# An antibody Fv against the BRCT domain of a bacterial DNA ligase

The target is the BRCT domain of DNA ligase from Idiomarina loihiensis. Every structure here is modelled, and every rise, fall or lack of change in binding is a computed estimate, not a measurement. Residues are numbered sequentially along each chain.

Target: VQSDRLSGNTYVITGTLSTMTRDEAKSALEALGAKVASSVSKKTTALVAGENAGSKLTKAQSLGLDILDENALAELLSD

Starting heavy and light chains: VH: QVQLVQSGSELKKPGASVKVSCKASGYKRKLYVINWVRQAPGQGLEWMGWIFAIFGKQTYAQGFTGRFVFSLDTSVSTAYLQISSLKAEDTAVYYCARYFSKRDRKTNRYVFEAVWGQGTTVTVSS VL: DIQMTQSPSTLSASVGDRVTITCRASQSIIYFLAWYQQKPGKAPKLLIYKASNLESGVPSRFSGSGSGTEFTLTISSLQPDDFATYYCQQLIYKSYTFGQGTKLEIK

Predicted structure:
């Protein structure tokens, strides 16, 4: 079942999540209409950062993007 | 408005079990995420972990693996903390909390909110 | 886990004083720092999120600053209602650790 609740939003997932795999997170976001990209750009709505996030976190910070942690992702998926 | 209402205070003997409930009201969607926080008498706040029901996963902070079990019944919007084999050191106030980020329509940026239950005092004494 | 260290542990001040409370993280938490006020017998109340953003309904005398590993909560003109214990909490990864708290006592 597809929803459009997150339509128009683009997320990048980086690092290790504790309650779900990155593939599970990607599938859940896409089921709500979001796009999940492999790289951060100015079009990125937010970076979802798990532990050991690396260079994508640095780029997201330099572009001034919102950064969501795993609890924020969980709440986003729950809404 | 979102509220978290917890079950009442408990007085228990060592070795018993307790189950603290945390019921959400005012939420438009089913409850999927709850954090638990402990505060022993005269002590600071201690994050115990969280439960994310959509994937059936709990995360427990170091020191809270074993006797502490989180569960969530989304059909009644209620989270539970169960503590087994109670010890005197489990005497504390236990809070449930929900932390969430939502997009602010004016700025298109994510803002943060925190909602806390009123706390449940669990006293373990001989 | 990321350790959060608050100072001072106890602070005594008079009505009207400017007070500051600091919180240090053992590693960078960017700006994912919340400040809470807790009065005896009550749940913590969120004051500041993302290090510097004032929560709705919180008096403007409260402010927060900092990023990375060092953060400050400031009360610009202390009021009697501000007697409480204050906590910082980091909110970046899978562990949401609190500082140990600062008890603010009004002279």
């Amino acid at each position: 079942v597809q929803s459009d609740r997150l339509s128009g939003n683009t997320y990048v997932i980086t690092g290790t999540l504790s309650t779900m795999t990155r593939d599970e997170a990607k599938s859940a976001l896409e089921a709500l209409g979001a796009k999940v990209a492999s790289s951060v750009s100015k079009k990125t709505t937010a970076l979802v950062a798990g532990e050991n996030a690396g260079s994508k976190l640095t780029k997201a910070q330099s572009l001034g993007l919102d950064i969501l942690d795993e609890n924020a992702l969980a709440e986003l998926l729950s809404d | 408005q979102v509220q978290l209402v917890q079950s009442g205070s408990e007085l228990k003997k060592p070795g018993a079990s307790v189950k603290v409930s945390c019921k959400a009201s005012g939420y438009k969607r089913k409850l999927y995420v709850i954090n638990w926080v402990r505060q022993a008498p005269g002590q600071g706040l201690e994050w115990m972990g969280w439960i994310f029901a959509i994937f059936g996963k709990q995360t427990y902070a170091q020191g809270f693996t074993g006797r502490f079990v989180f569960s969530l019944d989304t059909s009644v919007s209620t989270a539970y903390l169960q503590i087994s084999s109670l010890k005197a050191e489990d005497t504390a106030v236990y809070y449930c909390a929900r932390y969430f980020s939502k997009r602010d329509r004016k700025t298109n940026r994510y803002v943060f909110e925190a909602v806390w239950g009123q706390g449940t005092t669990v006293t373990v004494s001989s | 886990d990321i350790q959060m260290t608050q100072s001072p542990s106890t602070l005594s001040a008079s009505v009207g004083d400017r007070v500051t409370i600091t919180c240090r993280a053992s590693q960078s938490i960017i700006y994912f720092l919340a400040w809470y006020q807790q009065k005896p017998g009550k749940a913590p109340k969120l004051l500041i999120y993302k290090a510097s953003n004032l929560e709705s309904g919180v008096p403007s005398r409260f402010s927060g600053s900092g990023s990375g590993t060092e953060f400050t909560l400031t009360i610009s003109s202390l009021q009697p209602d501000d007697f409480a214990t204050y906590y910082c909490q980091q909110l970046i990864y899978k562990s949401y650790t609190f500082g140990q708290g600062t008890k603010l006592e009004i002279k």

## The starting pose

In the starting model, both chains sit on a surface made of a helical stretch of the target, E70 to S78, and the loops beside it. Heavy H1 lies at the far end of that stretch, with R29 at D79, Y32 on S78 and V33 on A74 and E75. Heavy H2 brings three aromatics: W50 packs on T19, E70 and N71, F52 on T19, M20 and A74, and F55 on M20 and E24. Heavy H3 supplies charge, with R98 paired to E75 and R109 to D66, while Y110 reaches Y11, D66 and L68. The light chain covers the other side, where I30 touches L57 and Q61, F32 touches I67, K50 pairs with D66, K94 pairs with E51, and Y96 meets D69 and N71.

The target side of this contact is rich in acids (E24, E51, D66, E70, D69, E75, D79), with apolar patches between them. Each round below changes one or two residues of the current best design, called the reference.

## Heavy H3 and H2, light L3 and L1

Round 1 carries two mutations, heavy F112R and light K94S. Together they are predicted to strengthen binding to the target, and the pair becomes the new reference. Heavy F112, in H3, has no steady target contact, while R112 forms a salt bridge with D69. Light K94, in L3, gives up its salt bridge with E51, and S94 only grazes S18, E51 and E70. Elsewhere, heavy Y110 now packs on A46 and light Y96 hydrogen-bonds to the backbone of N71. An arginine facing an acid is a plausible source of the gain, but the two mutations arrive together and neither can be credited alone.

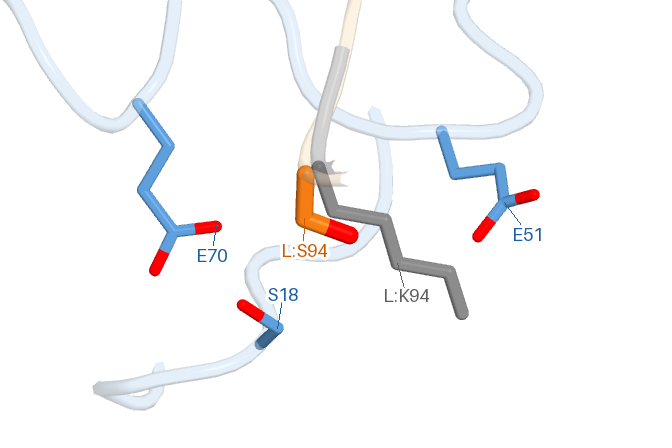
Light K94S with target residues S18, E51 and E70; the old side chain is gray, the new one orange and the target's residues blue. Dashes in these pictures mark polar contacts in a single prediction; some don't hold up in repeat predictions, and the text doesn't count them.

Round 2 is heavy K57T, in H2. Binding of this binder to the target, given the mutation, is predicted to stay level, so the reference stands. K57 packs on T19 and has no acidic partner in the model. T57 still packs on T19 and adds a hydrogen bond to its backbone. The likely reading is that a small polar side chain serves this spot about as well as a long charged one.

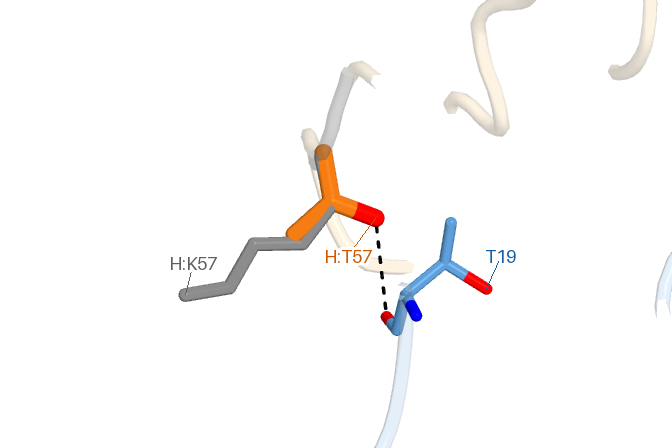
Heavy K57T beside target residue T19.

Round 3 is light Y93S, in L3. The predicted affinity of this variant, set against the reference, comes out even, and the reference is kept. Y93 packs on G50 and E51; S93 has only a slight touch on E51. Neighbouring S94 picks up a hydrogen bond to E51, while Y96 loses its packing on D69. The new polar contact may make up for the lost aromatic surface.

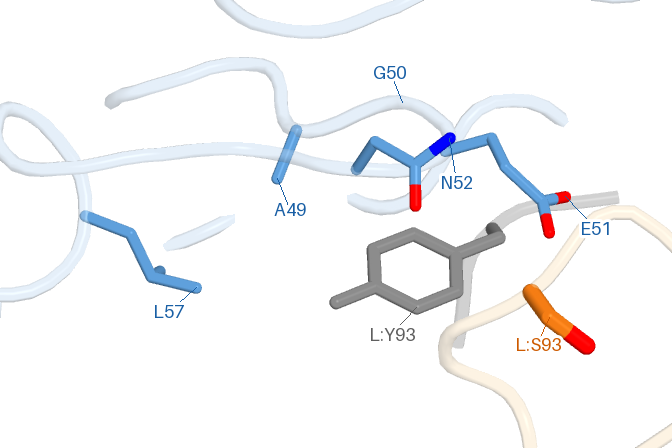
Light Y93S with target residues A49, G50, E51, N52 and L57.

Round 4 is light I30T, in L1. The modelled complex suggests that this mutation, versus the reference, does not change binding to the target, and the reference stays in place. I30 packs on L57 and Q61, and T30 keeps only L57. Y93 also loses G50, and Y96 loses its packing on D69. Threonine still offers a methyl group to L57, which may be enough here.

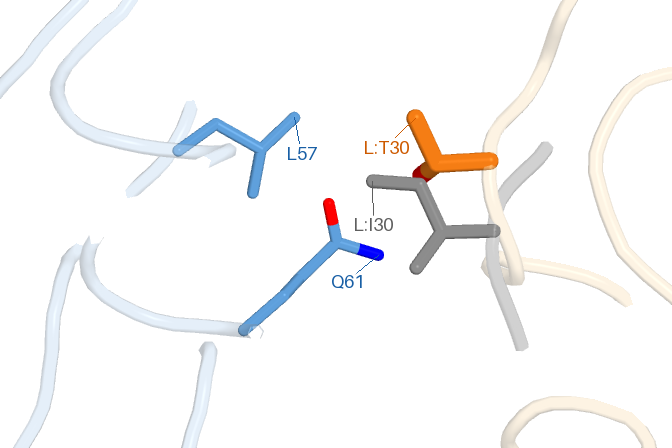
Light I30T with target residues L57 and Q61.

## Heavy H3 and H1 along the helical stretch

Round 5 is heavy R98L, in H3. The interaction between the target and this variant is predicted to suffer, and the mutation is dropped. R98 holds a salt bridge with E75, whereas L98 makes no steady contact. Heavy R29 shifts its charge to E75 and gives up a hydrogen bond to the backbone of D79; V33 loses E75 and W50 loses A74. Leucine cannot pair with an acid, and that probably accounts for much of the loss.

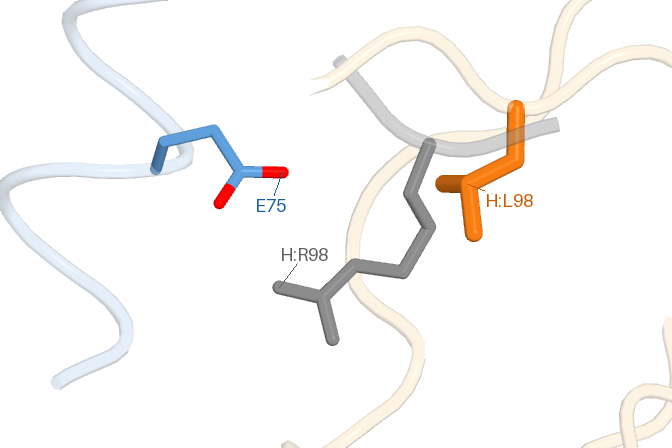
Heavy R98L beside target residue E75.

Round 6 is heavy S101A, also in H3. Modelled against the target, this variant shows a predicted gain in affinity and becomes the new reference. Both S101 and A101 pack on A72, so the direct contact looks the same on paper. Heavy N35 gains a hydrogen bond to N71. A plausible reason is that a methyl group suits the apolar face of A72 better than a hydroxyl does.

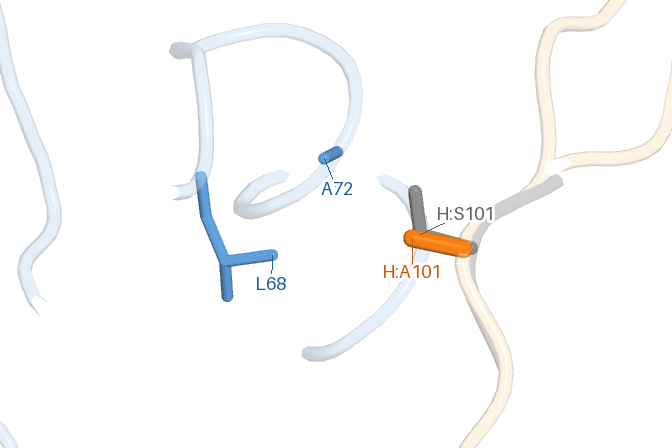
Heavy S101A with target residues L68 and A72.

Round 7 is heavy R29Y, in H1. The mutation is predicted to weaken binding to the target, and the reference is unchanged. R29 and Y29 both pack on D79, so contact alone does not separate them. Charge does: tyrosine keeps a large side chain but removes the positive charge beside an acid, which is the likely cost.

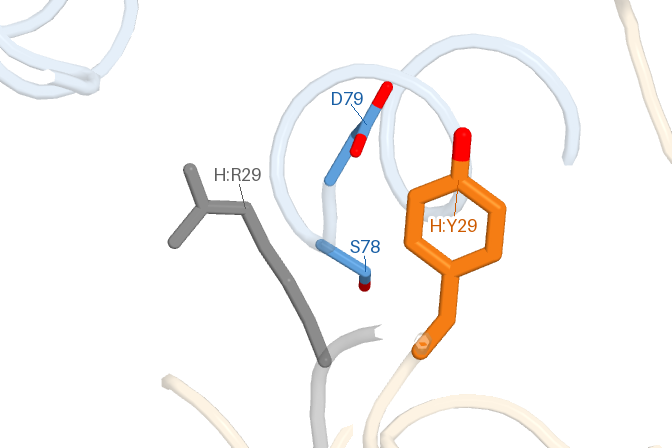
Heavy R29Y with target residues S78 and D79.

Round 8 is heavy Y110I, in H3. Binding of this binder to the target, given the mutation, is predicted to stay level, so the reference carries on as before. Y110 hydrogen-bonds to Y11 and packs on A46, D66 and L68, and its backbone hydrogen-bonds to D66. I110 loses Y11 and A46 but keeps the rest. Heavy R112 gains packing on A72, and N35 loses its bond to N71. Isoleucine is still apolar enough to cover L68, which may be why the loss of the hydroxyl costs so little.

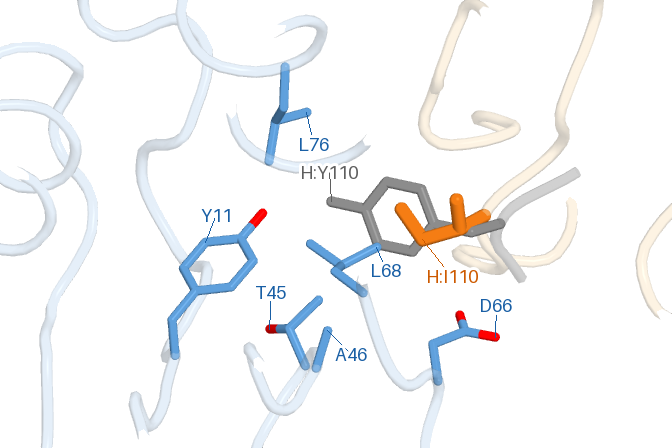
Heavy Y110I with target residues Y11, T45, A46, D66, L68 and L76.

## Heavy H2 and H3

Round 9 pairs heavy F55R, in H2, with heavy R112E, in H3. The predicted affinity of this double variant, set against the reference, comes out behind, and neither mutation is carried forward. F55 packs on M20 and E24; R55 trades that for a salt bridge with E24. R112 pairs with D69, while E112 finds no steady contact. W50 also loses T19, E70 and A74, although F52, K57 and Y99 each pick up a contact. Placing a negative charge near D69 is a likely penalty, but the pair cannot show how much each mutation contributes.

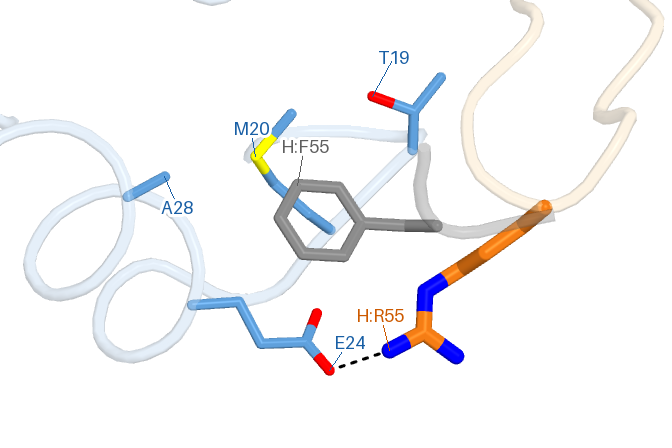
Heavy F55R with target residues T19, M20, E24 and A28.

Round 10 pairs heavy W50Y, in H2, with heavy Y110W, in H3. The modelled complex suggests that the two, versus the reference, loosen binding to the target by a large margin, and the reference stays. W50 packs on T19, E70, N71 and A74; Y50 keeps T19 and hydrogen-bonds to S18, but loses the other three. W110 packs on D66, L68 and L76, without the hydrogen bond to Y11, the contact with A46 or the backbone bond to D66. F52 loses L77, and R109 loses its packing on D66. The smaller ring at position 50 may leave the helical stretch poorly covered, though this round cannot separate the two mutations.

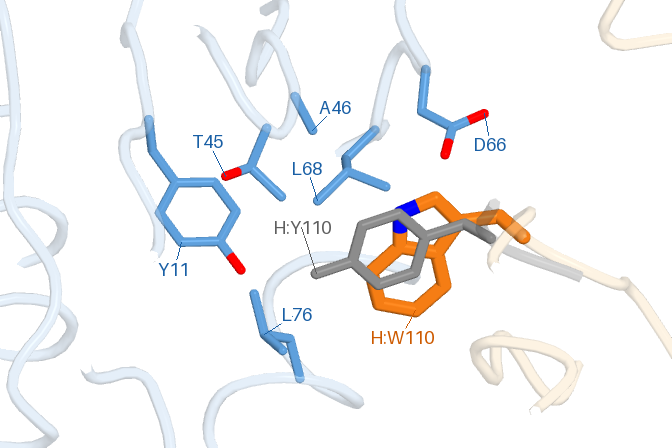
Heavy Y110W with target residues Y11, T45, A46, D66, L68 and L76.

Round 11 is heavy Y99T, in H3. The interaction between the target and this variant is predicted to suffer, and the mutation is set aside. Y99 only brushes N71 and E75, whereas T99 forms a hydrogen bond to N71. On contacts alone the new residue looks no poorer, so they do not explain the result. Loss of aromatic bulk is a possible cause, not a demonstrated one.

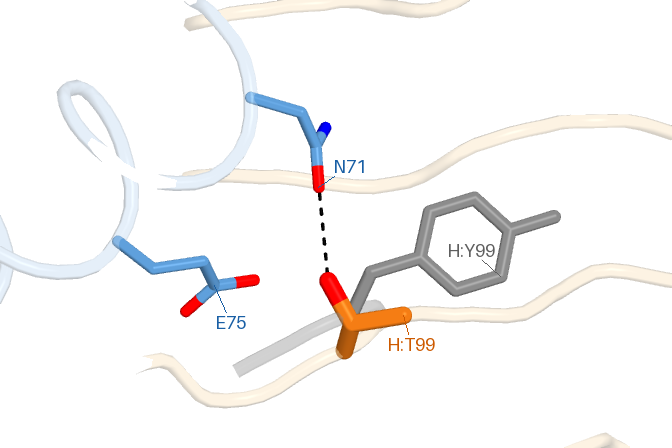
Heavy Y99T with target residues N71 and E75.

## Light L3 and L1

Round 12 pairs two L3 mutations, light S94N and light Y96D. Modelled against the target, this variant shows a predicted loss in affinity, and the reference is retained. S94 packs on E70, while N94 has just a light touch on S18. Y96 packs on D69 and N71 and hydrogen-bonds to D69 and to the backbone of N71; D96 has no steady contact. F32 gains L68 and D69, and Y93 loses G50. An aspartate near D69 sets like charge against like, a probable part of the cost, although S94N may share in it.

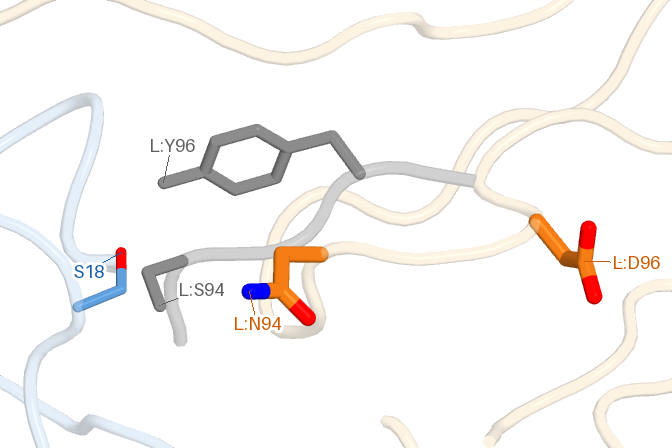
Light S94N and light Y96D near target residue S18, with the old binder laid onto the new pose.

Round 13 is light Y31V, in L1. The mutation is predicted to weaken binding to the target, and the reference does not change. Y31 makes only marginal contact with L65 and I67, and V31 makes none that lasts. Heavy N35 loses its hydrogen bond to N71, and light Y93 loses G50. The smaller side chain probably no longer reaches the loop, but such faint contacts explain the drop only in part.

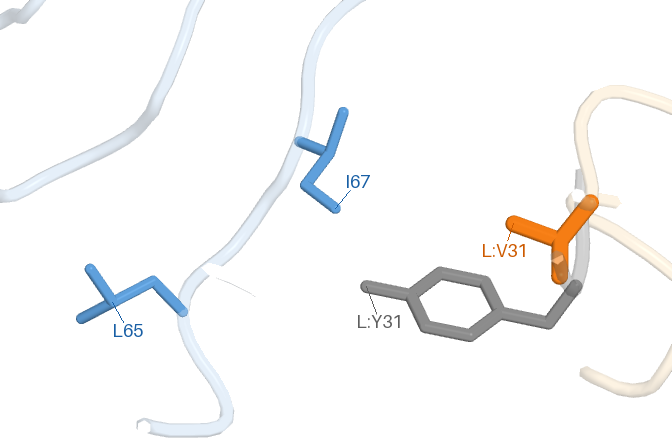
Light Y31V with target residues L65 and I67.

## Heavy H1 and H2, light L3

Round 14 is heavy N35R, in H1. Binding of this binder to the target, given the mutation, is predicted to stay level, so N35 remains in the reference. N35 hydrogen-bonds to N71. R35 keeps that bond, adds one to the backbone of N71, and forms a salt bridge with E75. Against this, T59 loses its hydrogen bond to S18, Y110 loses its packing on D66, and I30 loses Q61. Since R98 already pairs with E75 in the reference, a second arginine there may add little.

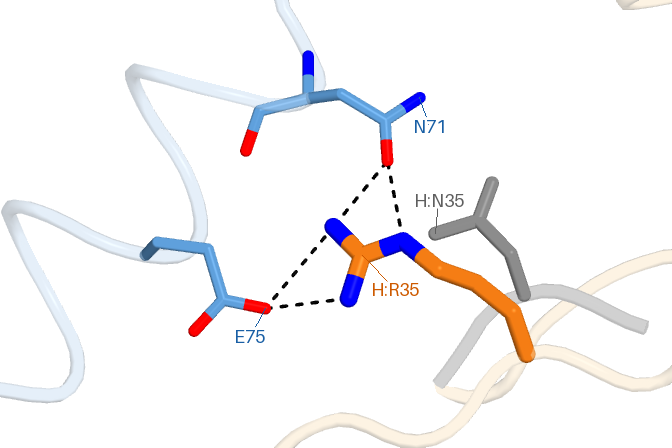
Heavy N35R with target residues N71 and E75.

Round 15 is heavy W50S, in H2. The predicted affinity of this variant, set against the reference, comes out far behind, and W50 is kept. W50 packs on T19, E70, N71 and A74; S50 has no steady contact at all. F52 loses M20 and L77, and T59 loses S18. New contacts from V33, Y99 and light F32 do not make up the difference. Serine is too small to fill the space of a tryptophan, which fits the size of the drop.

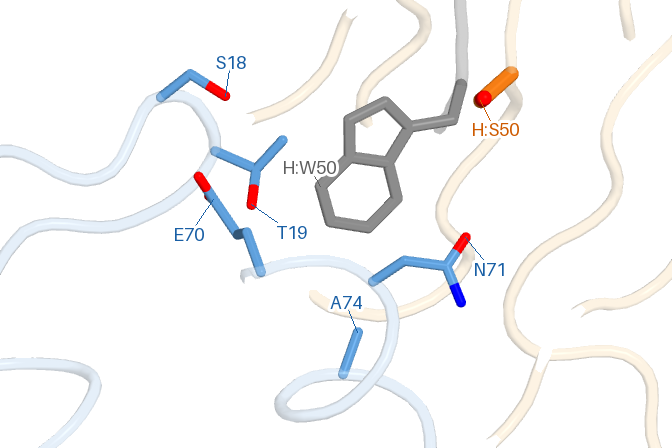
Heavy W50S with target residues S18, T19, E70, N71 and A74.

Round 16 is light L91Y, in L3. The modelled complex suggests that this mutation, versus the reference, tightens binding to the target, and it becomes the new reference. L91 and Y91 alike make only passing contact with D69. The one recorded gain is elsewhere: light Y96 now hydrogen-bonds to the side chain of N71. Y91 may act by supporting its neighbours, but the contacts leave the cause open.

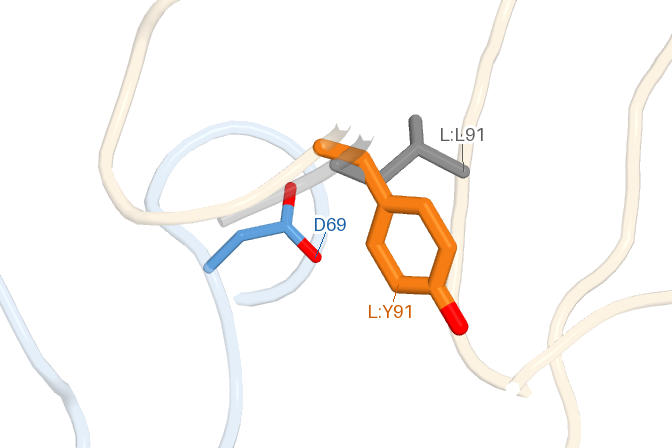
Light L91Y beside target residue D69.

## The best design

The best design overall is the one reached in round 16. It carries heavy S101A and F112R with light L91Y and K94S, and is predicted to bind far better than the start. Its modelled interface is confident. W50 spans T19, E70, N71 and A74, R98 and R109 keep their salt bridges, and Y96 holds D69 and N71. The salt bridge from R112 to D69 is not among the contacts in this final model, so the role of F112R remains uncertain.

Final heavy and light chains: VH: QVQLVQSGSELKKPGASVKVSCKASGYKRKLYVINWVRQAPGQGLEWMGWIFAIFGKQTYAQGFTGRFVFSLDTSVSTAYLQISSLKAEDTAVYYCARYFAKRDRKTNRYVREAVWGQGTTVTVSS VL: DIQMTQSPSTLSASVGDRVTITCRASQSIIYFLAWYQQKPGKAPKLLIYKASNLESGVPSRFSGSGSGTEFTLTISSLQPDDFATYYCQQYIYSSYTFGQGTKLEIK

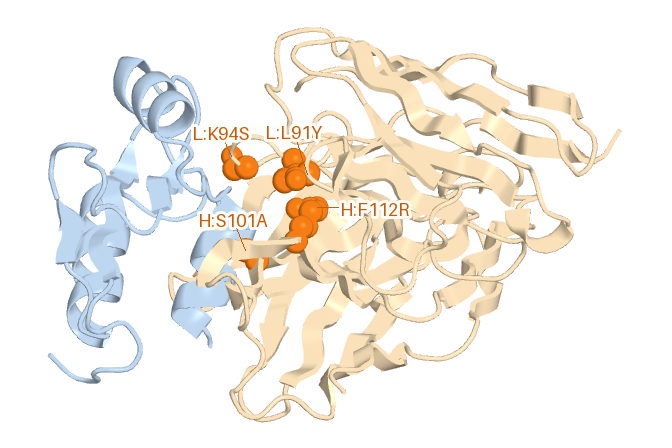
The whole final complex, with the target pale blue, the binder pale orange, and the side chains that differ from the start as orange spheres.

## What this target wants from a binder

The predictions favor a large aromatic at heavy 50, set against T19 and the helical stretch around E70, N71 and A74. Serine there costs a great deal on its own, and tyrosine is part of a pair that fares just as badly. They also favor arginine at heavy 98, facing E75, and at heavy 29, beside D79. Heavy 101, against A72, does better with a small apolar side chain.

Tyrosine is favored at heavy 99 and at light 31 and 91, although the contacts only partly say why. Light Y96 looks valuable for its bonds to D69 and N71, but its one replacement, aspartate, is tried only alongside another mutation.

Other positions have more freedom. Heavy 57 accepts threonine, heavy 35 arginine, heavy 110 isoleucine, light 93 serine and light 30 threonine, all with no predicted change.

What to avoid, above all, is shrinking heavy W50 or removing the positive charges that face E75 and D79. New acids near D69 also look unwise: both attempts, at heavy 112 and light 96, fare worse, though each comes with a second mutation. Nor does every salt bridge matter equally, since the design improves in the round that gives up the one between light K94 and E51.